The target was riboflavin kinase from Candidatus Magasanikbacteria bacterium, possibly a single domain of it.

Target sequence: MENNMFTAMVIQGEQFARVLGFPTANLAIPPKILNLDDGVYAALTIIDNVFYNSALIISRDGEKVEVHVLDQDLDLYGKEIAVQYLSFICPIIPCSGKTTLKSVVIFAIEKVRSFFDSYHSN

Starting binder sequence: SDEAERILARLIRAGEITPEDLAEMAESLEEAADDPEEAERRIRRHKRKFGPVADGVIEFLMELIREAQ

Predicted complex (target, then binder):
């Protein structure tokens, strides 16, 4: 197994990111196993040998590992998926306001999208 | 709106705004959402602090705040 790849089962978890317009797949893997700092990463989600541009979200305090597949609406529940993380993109900024949280999530997703625009052009 | 989103995306890609600055402006304006006079004062302060970058960011944030209400 490569140091930047892991597999995990998609479990049905919290749907709060769906309310913000960015549904996530919660992964059944403890974040401490991944040896990654908390934050948002550019990543590839691999399902049935198809690669999807994704945001990987690591929150050790919330004990969560989540993936948002960009520009797709996939039902991943119950699937085992592989994730290859590529680059740290930005921190998770704690926010109490709904609008403030949404704006920071939009910032992170746009940065991940910008990474992939460059990544695929090379 | 699509235009406001495109402007924000351009600023983000150019590195002209940080997530901390965006959160600061969003929190400030969200706190004043029900007080138009205070919101106007805060908008002026953000424009002084961030210069022309603030115009597009504030437009985007005010759209989000309106949608949330």

All structures and binding effects were computed, not measured, and may be mistaken.

The first step, L22P+A23N+E30D in the binder's helix 2, was predicted to weaken binding greatly. No reliable pose emerged. Originally, Leu22 had rested against the target's Ser103 and Phe107, Ala23 had grazed its Ile93, Thr100 and Val104, and Glu30 had hydrogen-bonded to its backbone from Lys98 to Thr100. Proline disrupts helices and aspartate has less reach than glutamate, but the three effects could not be separated.

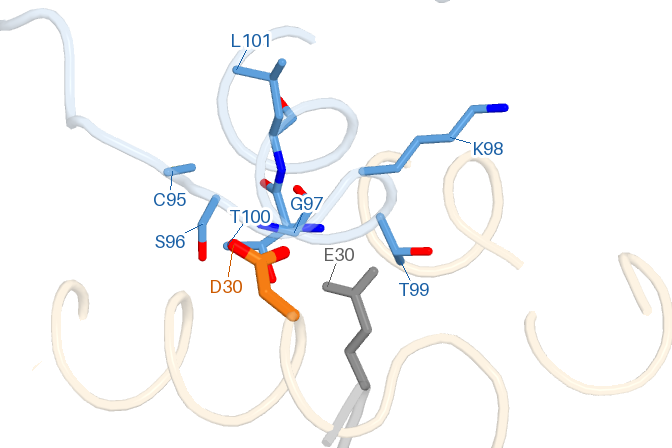
E30D overlaid on the earlier pose near the target's Lys98, Thr99 and Thr100, with the old side chain gray, the new one orange and target residues blue. The close-ups each come from a single predicted structure, whose polar contacts are dashed; the description keeps to bonds found in a majority of the models.

I12F+L22N+E27Q was far inferior to the starting design by the score. Ile12, in helix 1, had met the target's Phe107, Glu110 and Lys111, and Glu27, in helix 2, had made a backbone hydrogen bond to Thr100. The variant could not be placed reliably. A bulkier residue at 12 and a polar one at 22 may both have disturbed the packing around Phe107.

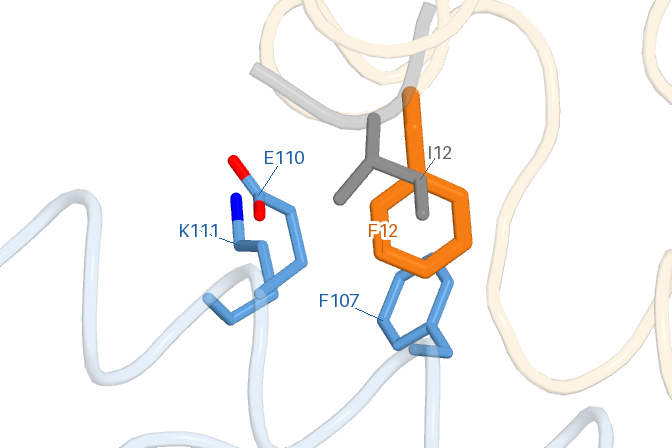
I12F overlaid on the earlier pose beside the target's Phe107, Glu110 and Lys111.

A23Y alone made the modelled interaction much weaker and left the pose uncertain. Alanine had only brushed the target's Ile93, Thr100 and Val104, but the gap was probably too narrow for an aromatic ring.

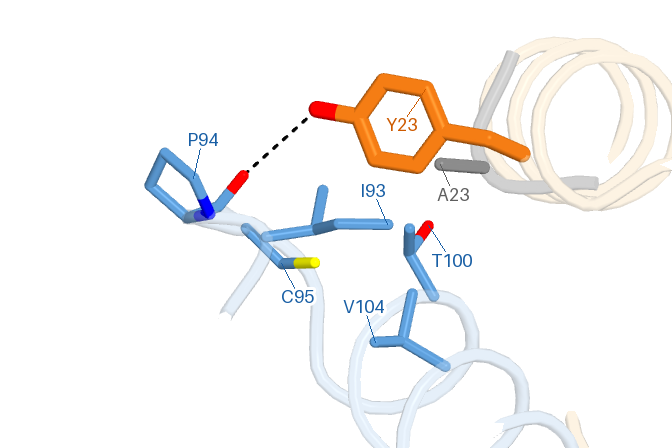
A23Y with the target's Ile93, Thr100 and Val104.

E20M+L22K+E30F, all in helix 2, underperformed badly in silico. Glu20 had lain against the target's Ile93, and the variant had no dependable pose. Lysine put a charge where leucine had met the target's Phe107, and phenylalanine could not reproduce the side-chain hydrogen bonds of Glu30. Either could have contributed.

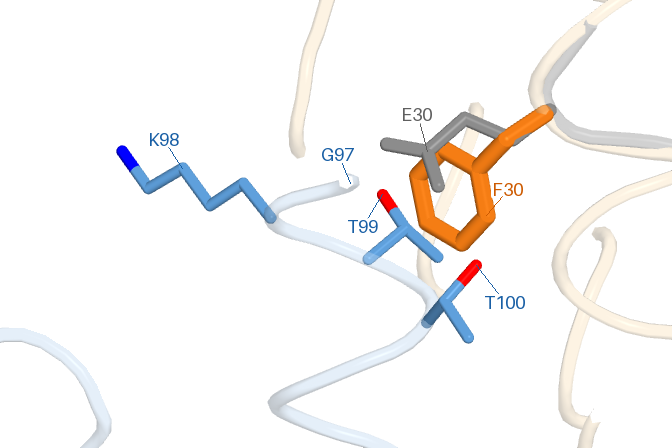
E30F overlaid on the earlier pose near the target's Gly97 to Thr100.

E67I, in helix 4, was predicted to be very harmful. The complex became uncertain even though Glu67 had made no consistent contact with the target, so the contacts offered no explanation.

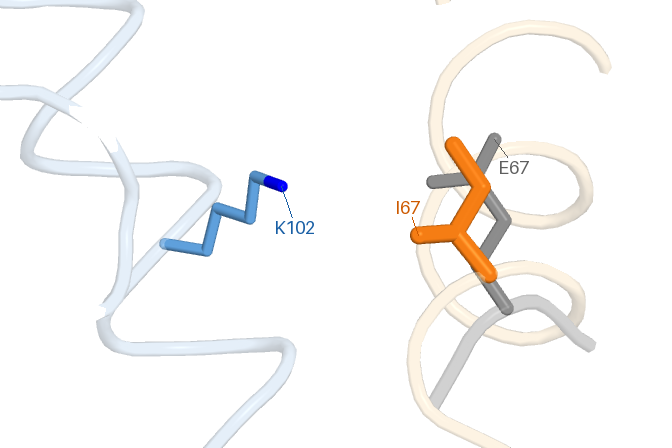
E67I with the target's Lys102.

With F60L, also in helix 4, the modelled interaction got weaker. Phe60 had leaned on the target's Ile106, and the leucine variant gave no trustworthy pose. Whether that contact or the binder's own packing was responsible remained unclear.

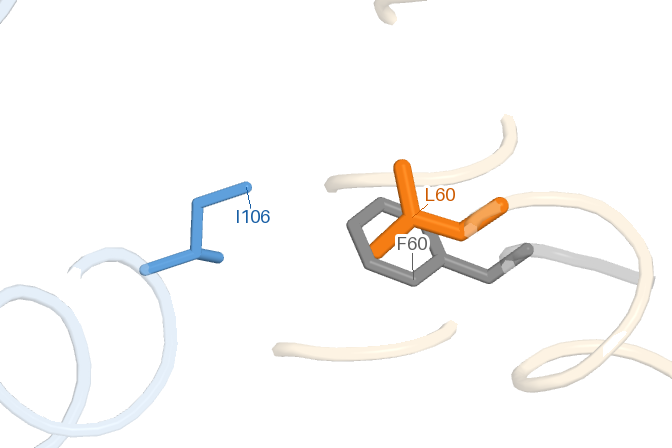
F60L with the target's Ile106.

A23Q was far inferior by the score, and its pose was unresolved. Flexible glutamine, like tyrosine, failed to replace alanine, suggesting that the space beside the target's Ile93, Thr100 and Val104 suited only a small side chain.

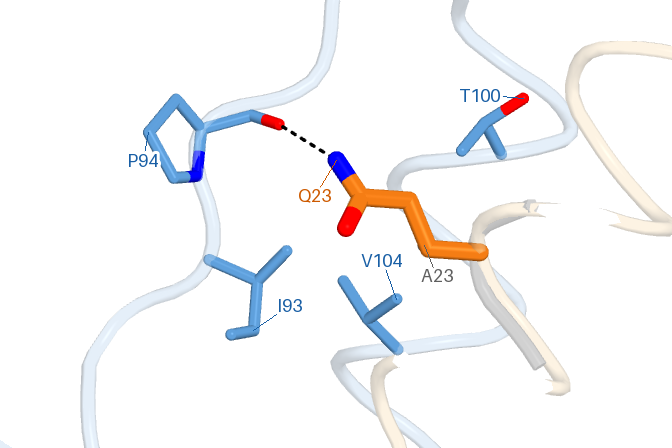
A23Q with the target's Ile93, Thr100 and Val104.

E27F outperformed the starting design in silico and became the best design so far. Position 27 kept its backbone hydrogen bond to the target's Thr100 and gained no consistent new contact. Elsewhere, the binder's Arg13 came near the target's like-charged Arg113, which would not be expected to help. The contacts did not account for the gain.

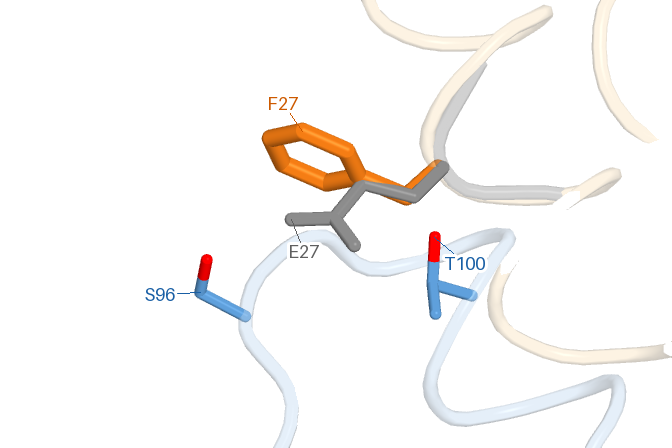
E27F with the target's Ser96 and Thr100.

Added to that design, L61Q in helix 4 was predicted to strengthen binding and was carried forward. Leucine had only skimmed the target's Ser103, whereas glutamine hydrogen-bonded to Ser103 and Thr99 and lay against the latter. An amide probably suited these hydroxyl-bearing residues better than a hydrocarbon did. Helix 2 also gained contacts: Ala26 formed a backbone hydrogen bond to the target's Thr100, and Phe27 settled against Ser96 and Thr100.

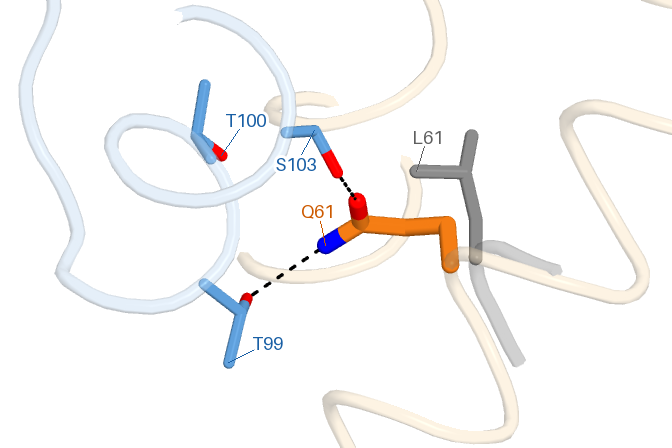
L61Q with the target's Thr99, Thr100 and Ser103.

E20P underperformed the best design so far in silico. Proline still touched the target's Ile93, but the binder's Arg13 lost its contacts with Glu110 and Ser114 and its salt bridge to Asp117. A rigid residue near the start of helix 2 may have shifted the neighboring helix 1.

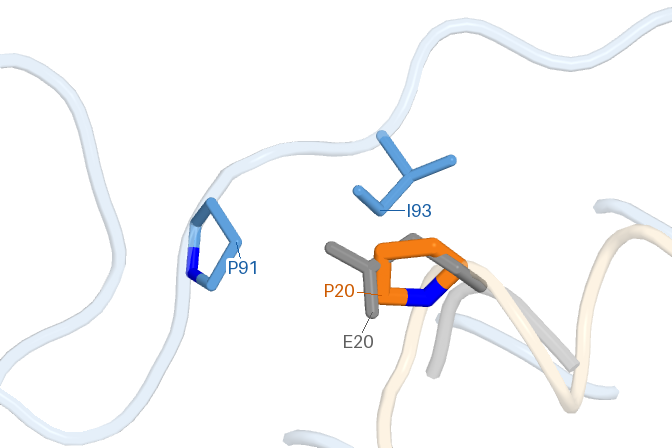
E20P with the target's Pro91 and Ile93.

I17L+P19V+F60V was superior by the score and became the best design so far. In the loop before helix 2, Leu17 sat against the target's Phe107, which isoleucine had scarcely reached. Val19 kept proline's contacts with Ile93 and Phe107 and added Pro91 and Val104. Val60 gave up Ile106 and only grazed Ser103, but the binder's Leu8 now met Ile106. Along helix 1, Ala9 and Arg13 lost contact with the target's Glu110, including a salt bridge, while the like-charged Glu5 moved against it. Fuller coverage of the hydrophobic patch plausibly outweighed these costs, although no single mutation could be credited.

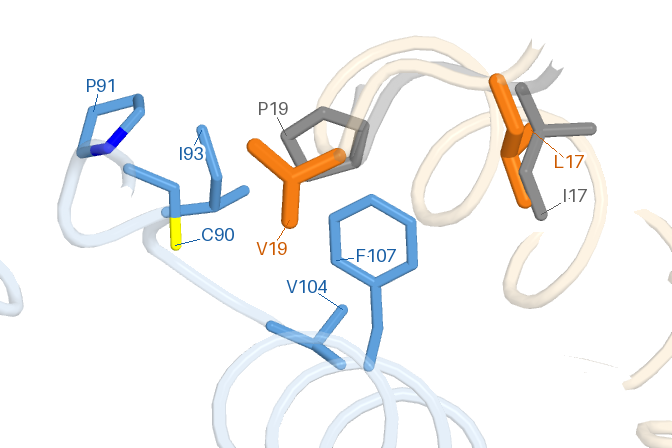
P19V and I17L with the target's Pro91, Ile93, Val104 and Phe107.

E5L+T18D+F27E was predicted to weaken binding. Leu5, in helix 1, traded the like-charge pairing with the target's Glu110 for contact with Ile106, and the binder's Arg13 regained its salt bridge to Glu110. Loop position 18 remained marginal to the interface. However, Glu27 kept only the backbone hydrogen bond, losing the ring's contacts with Ser96 and Thr100, and the binder's Leu8 left Phe107. The reversal at 27 was a likely contributor, given the earlier result for E27F alone.

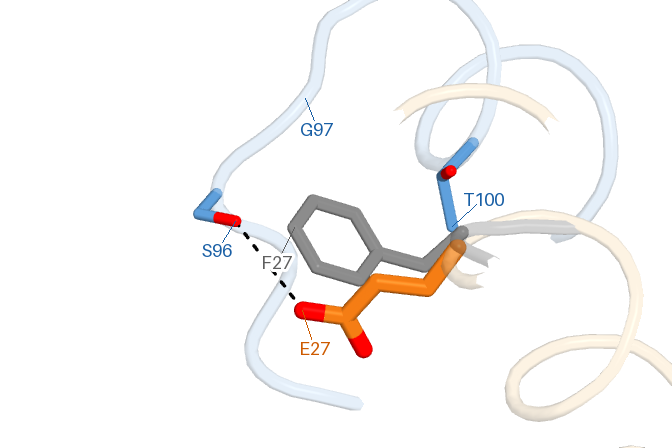
F27E with the target's Ser96, Gly97 and Thr100.

The modelled interaction also got weaker with E30T. Threonine still hydrogen-bonded to the target's Thr99 and Thr100, but lost glutamate's bonds to the backbone of Lys98 to Thr100 and its contact with Gly97. Despite gains elsewhere, the binder's Val19, Leu22 and Ala26 also lost interactions. Target residues 98 to 100 begin a helix, where free backbone NH groups favor a carboxylate, and the short, neutral threonine probably could not cap them.

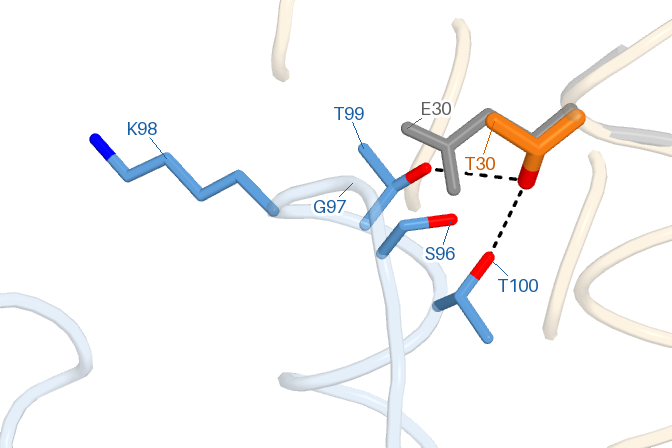
E30T with the target's Gly97, Lys98, Thr99 and Thr100.

L8I, in helix 1, was predicted to be harmless but no improvement, and was not kept. Isoleucine preserved the contacts with the target's Ile106 and Phe107 and added Glu110, against which the binder's Glu5 no longer rested. Either aliphatic side chain appeared to serve.

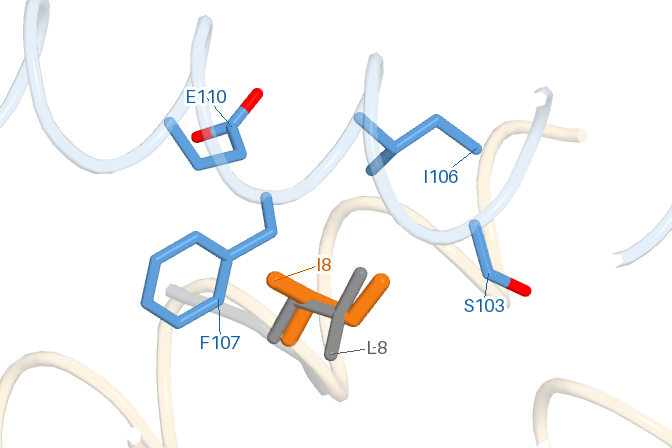
L8I with the target's Ile106, Phe107 and Glu110.

A9K+I12M+L17I was far inferior to the best design so far by the score. Ala9 had just reached the target's Glu110, but lysine found no lasting partner. Met12 kept Glu110 while losing Phe107 and Lys111, and Ile17 made only glancing contact with Phe107. Uncovering that ring at both positions was a plausible cause.

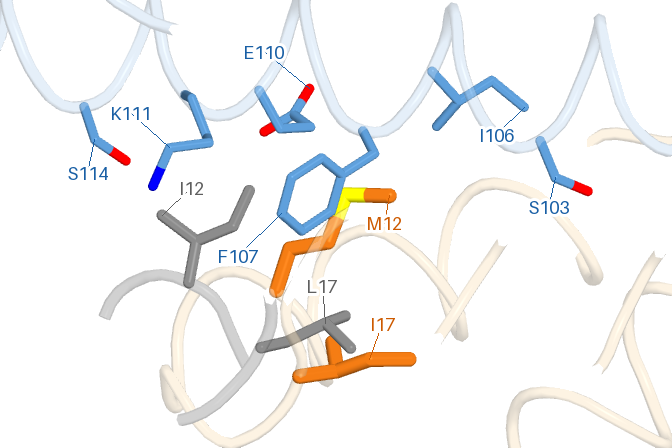
I12M and L17I with the target's Phe107, Glu110 and Lys111.

E20L was predicted to be very harmful. Leucine might have seemed a good match for the target's Ile93, which Glu20 had touched, yet no credible pose resulted. The contacts did not explain this, although glutamate near the start of helix 2 may have stabilized the binder itself.

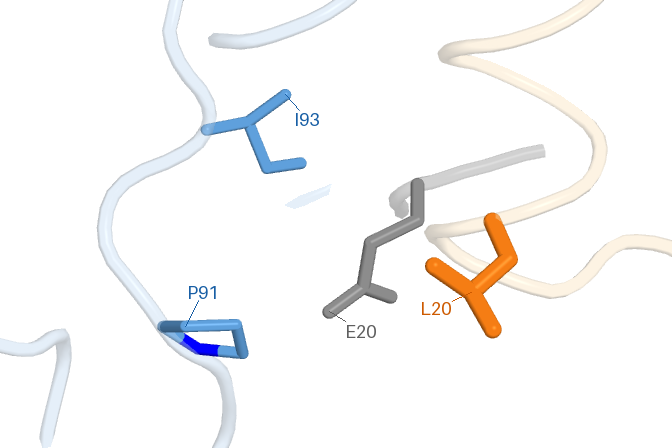
E20L with the target's Pro91 and Ile93.

L17K underperformed by a wide margin in silico. Lysine made a backbone hydrogen bond to the target's Lys111 but gave up Phe107. The binder's Val19 and Ala26 picked up contacts, while Leu8 lost Ile106 and Glu5 left Glu110. A charged side chain was probably a poor substitute for leucine against the aromatic ring.

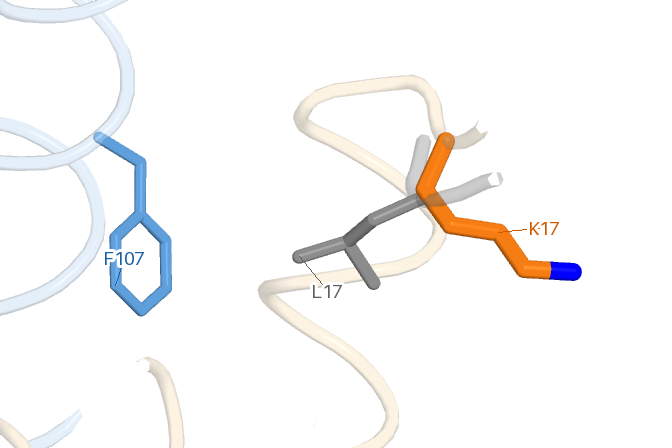
L17K with the target's Phe107.

The best design overall carried I17L+P19V+E27F+F60V+L61Q. It was far superior to the start by the score, and its interface was predicted with confidence.

Final binder sequence: SDEAERILARLIRAGELTVEDLAEMAFSLEEAADDPEEAERRIRRHKRKFGPVADGVIEVQMELIREAQ

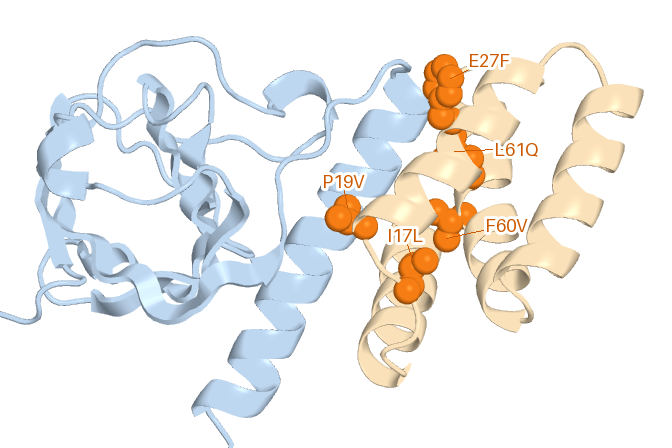
The final complex, with the target pale blue, the binder pale orange and the side chains that differ from the start as orange spheres.

The predictions favored a binder that covered the target's hydrophobic patch around Phe107, including Pro91, Ile93, Val104 and Ile106, with aliphatic side chains: leucine or isoleucine at 8, Ile12, Leu17, Val19 and Leu22. At the start of the adjoining target helix they favored polar partners, with Glu30 bonding to the backbone of Lys98 to Thr100 and Gln61 to Thr99 and Ser103. The binder's Ala26, Phe27, Leu64 and Ile65 supplied the surrounding packing. The predictions disfavored enlarging Ala23, placing lysine at 17, shortening Glu30 to threonine, and replacing Glu20 or Glu67 with the nonpolar residues tried. Changes at 12 and 22 also fared poorly, but were tested only alongside other mutations.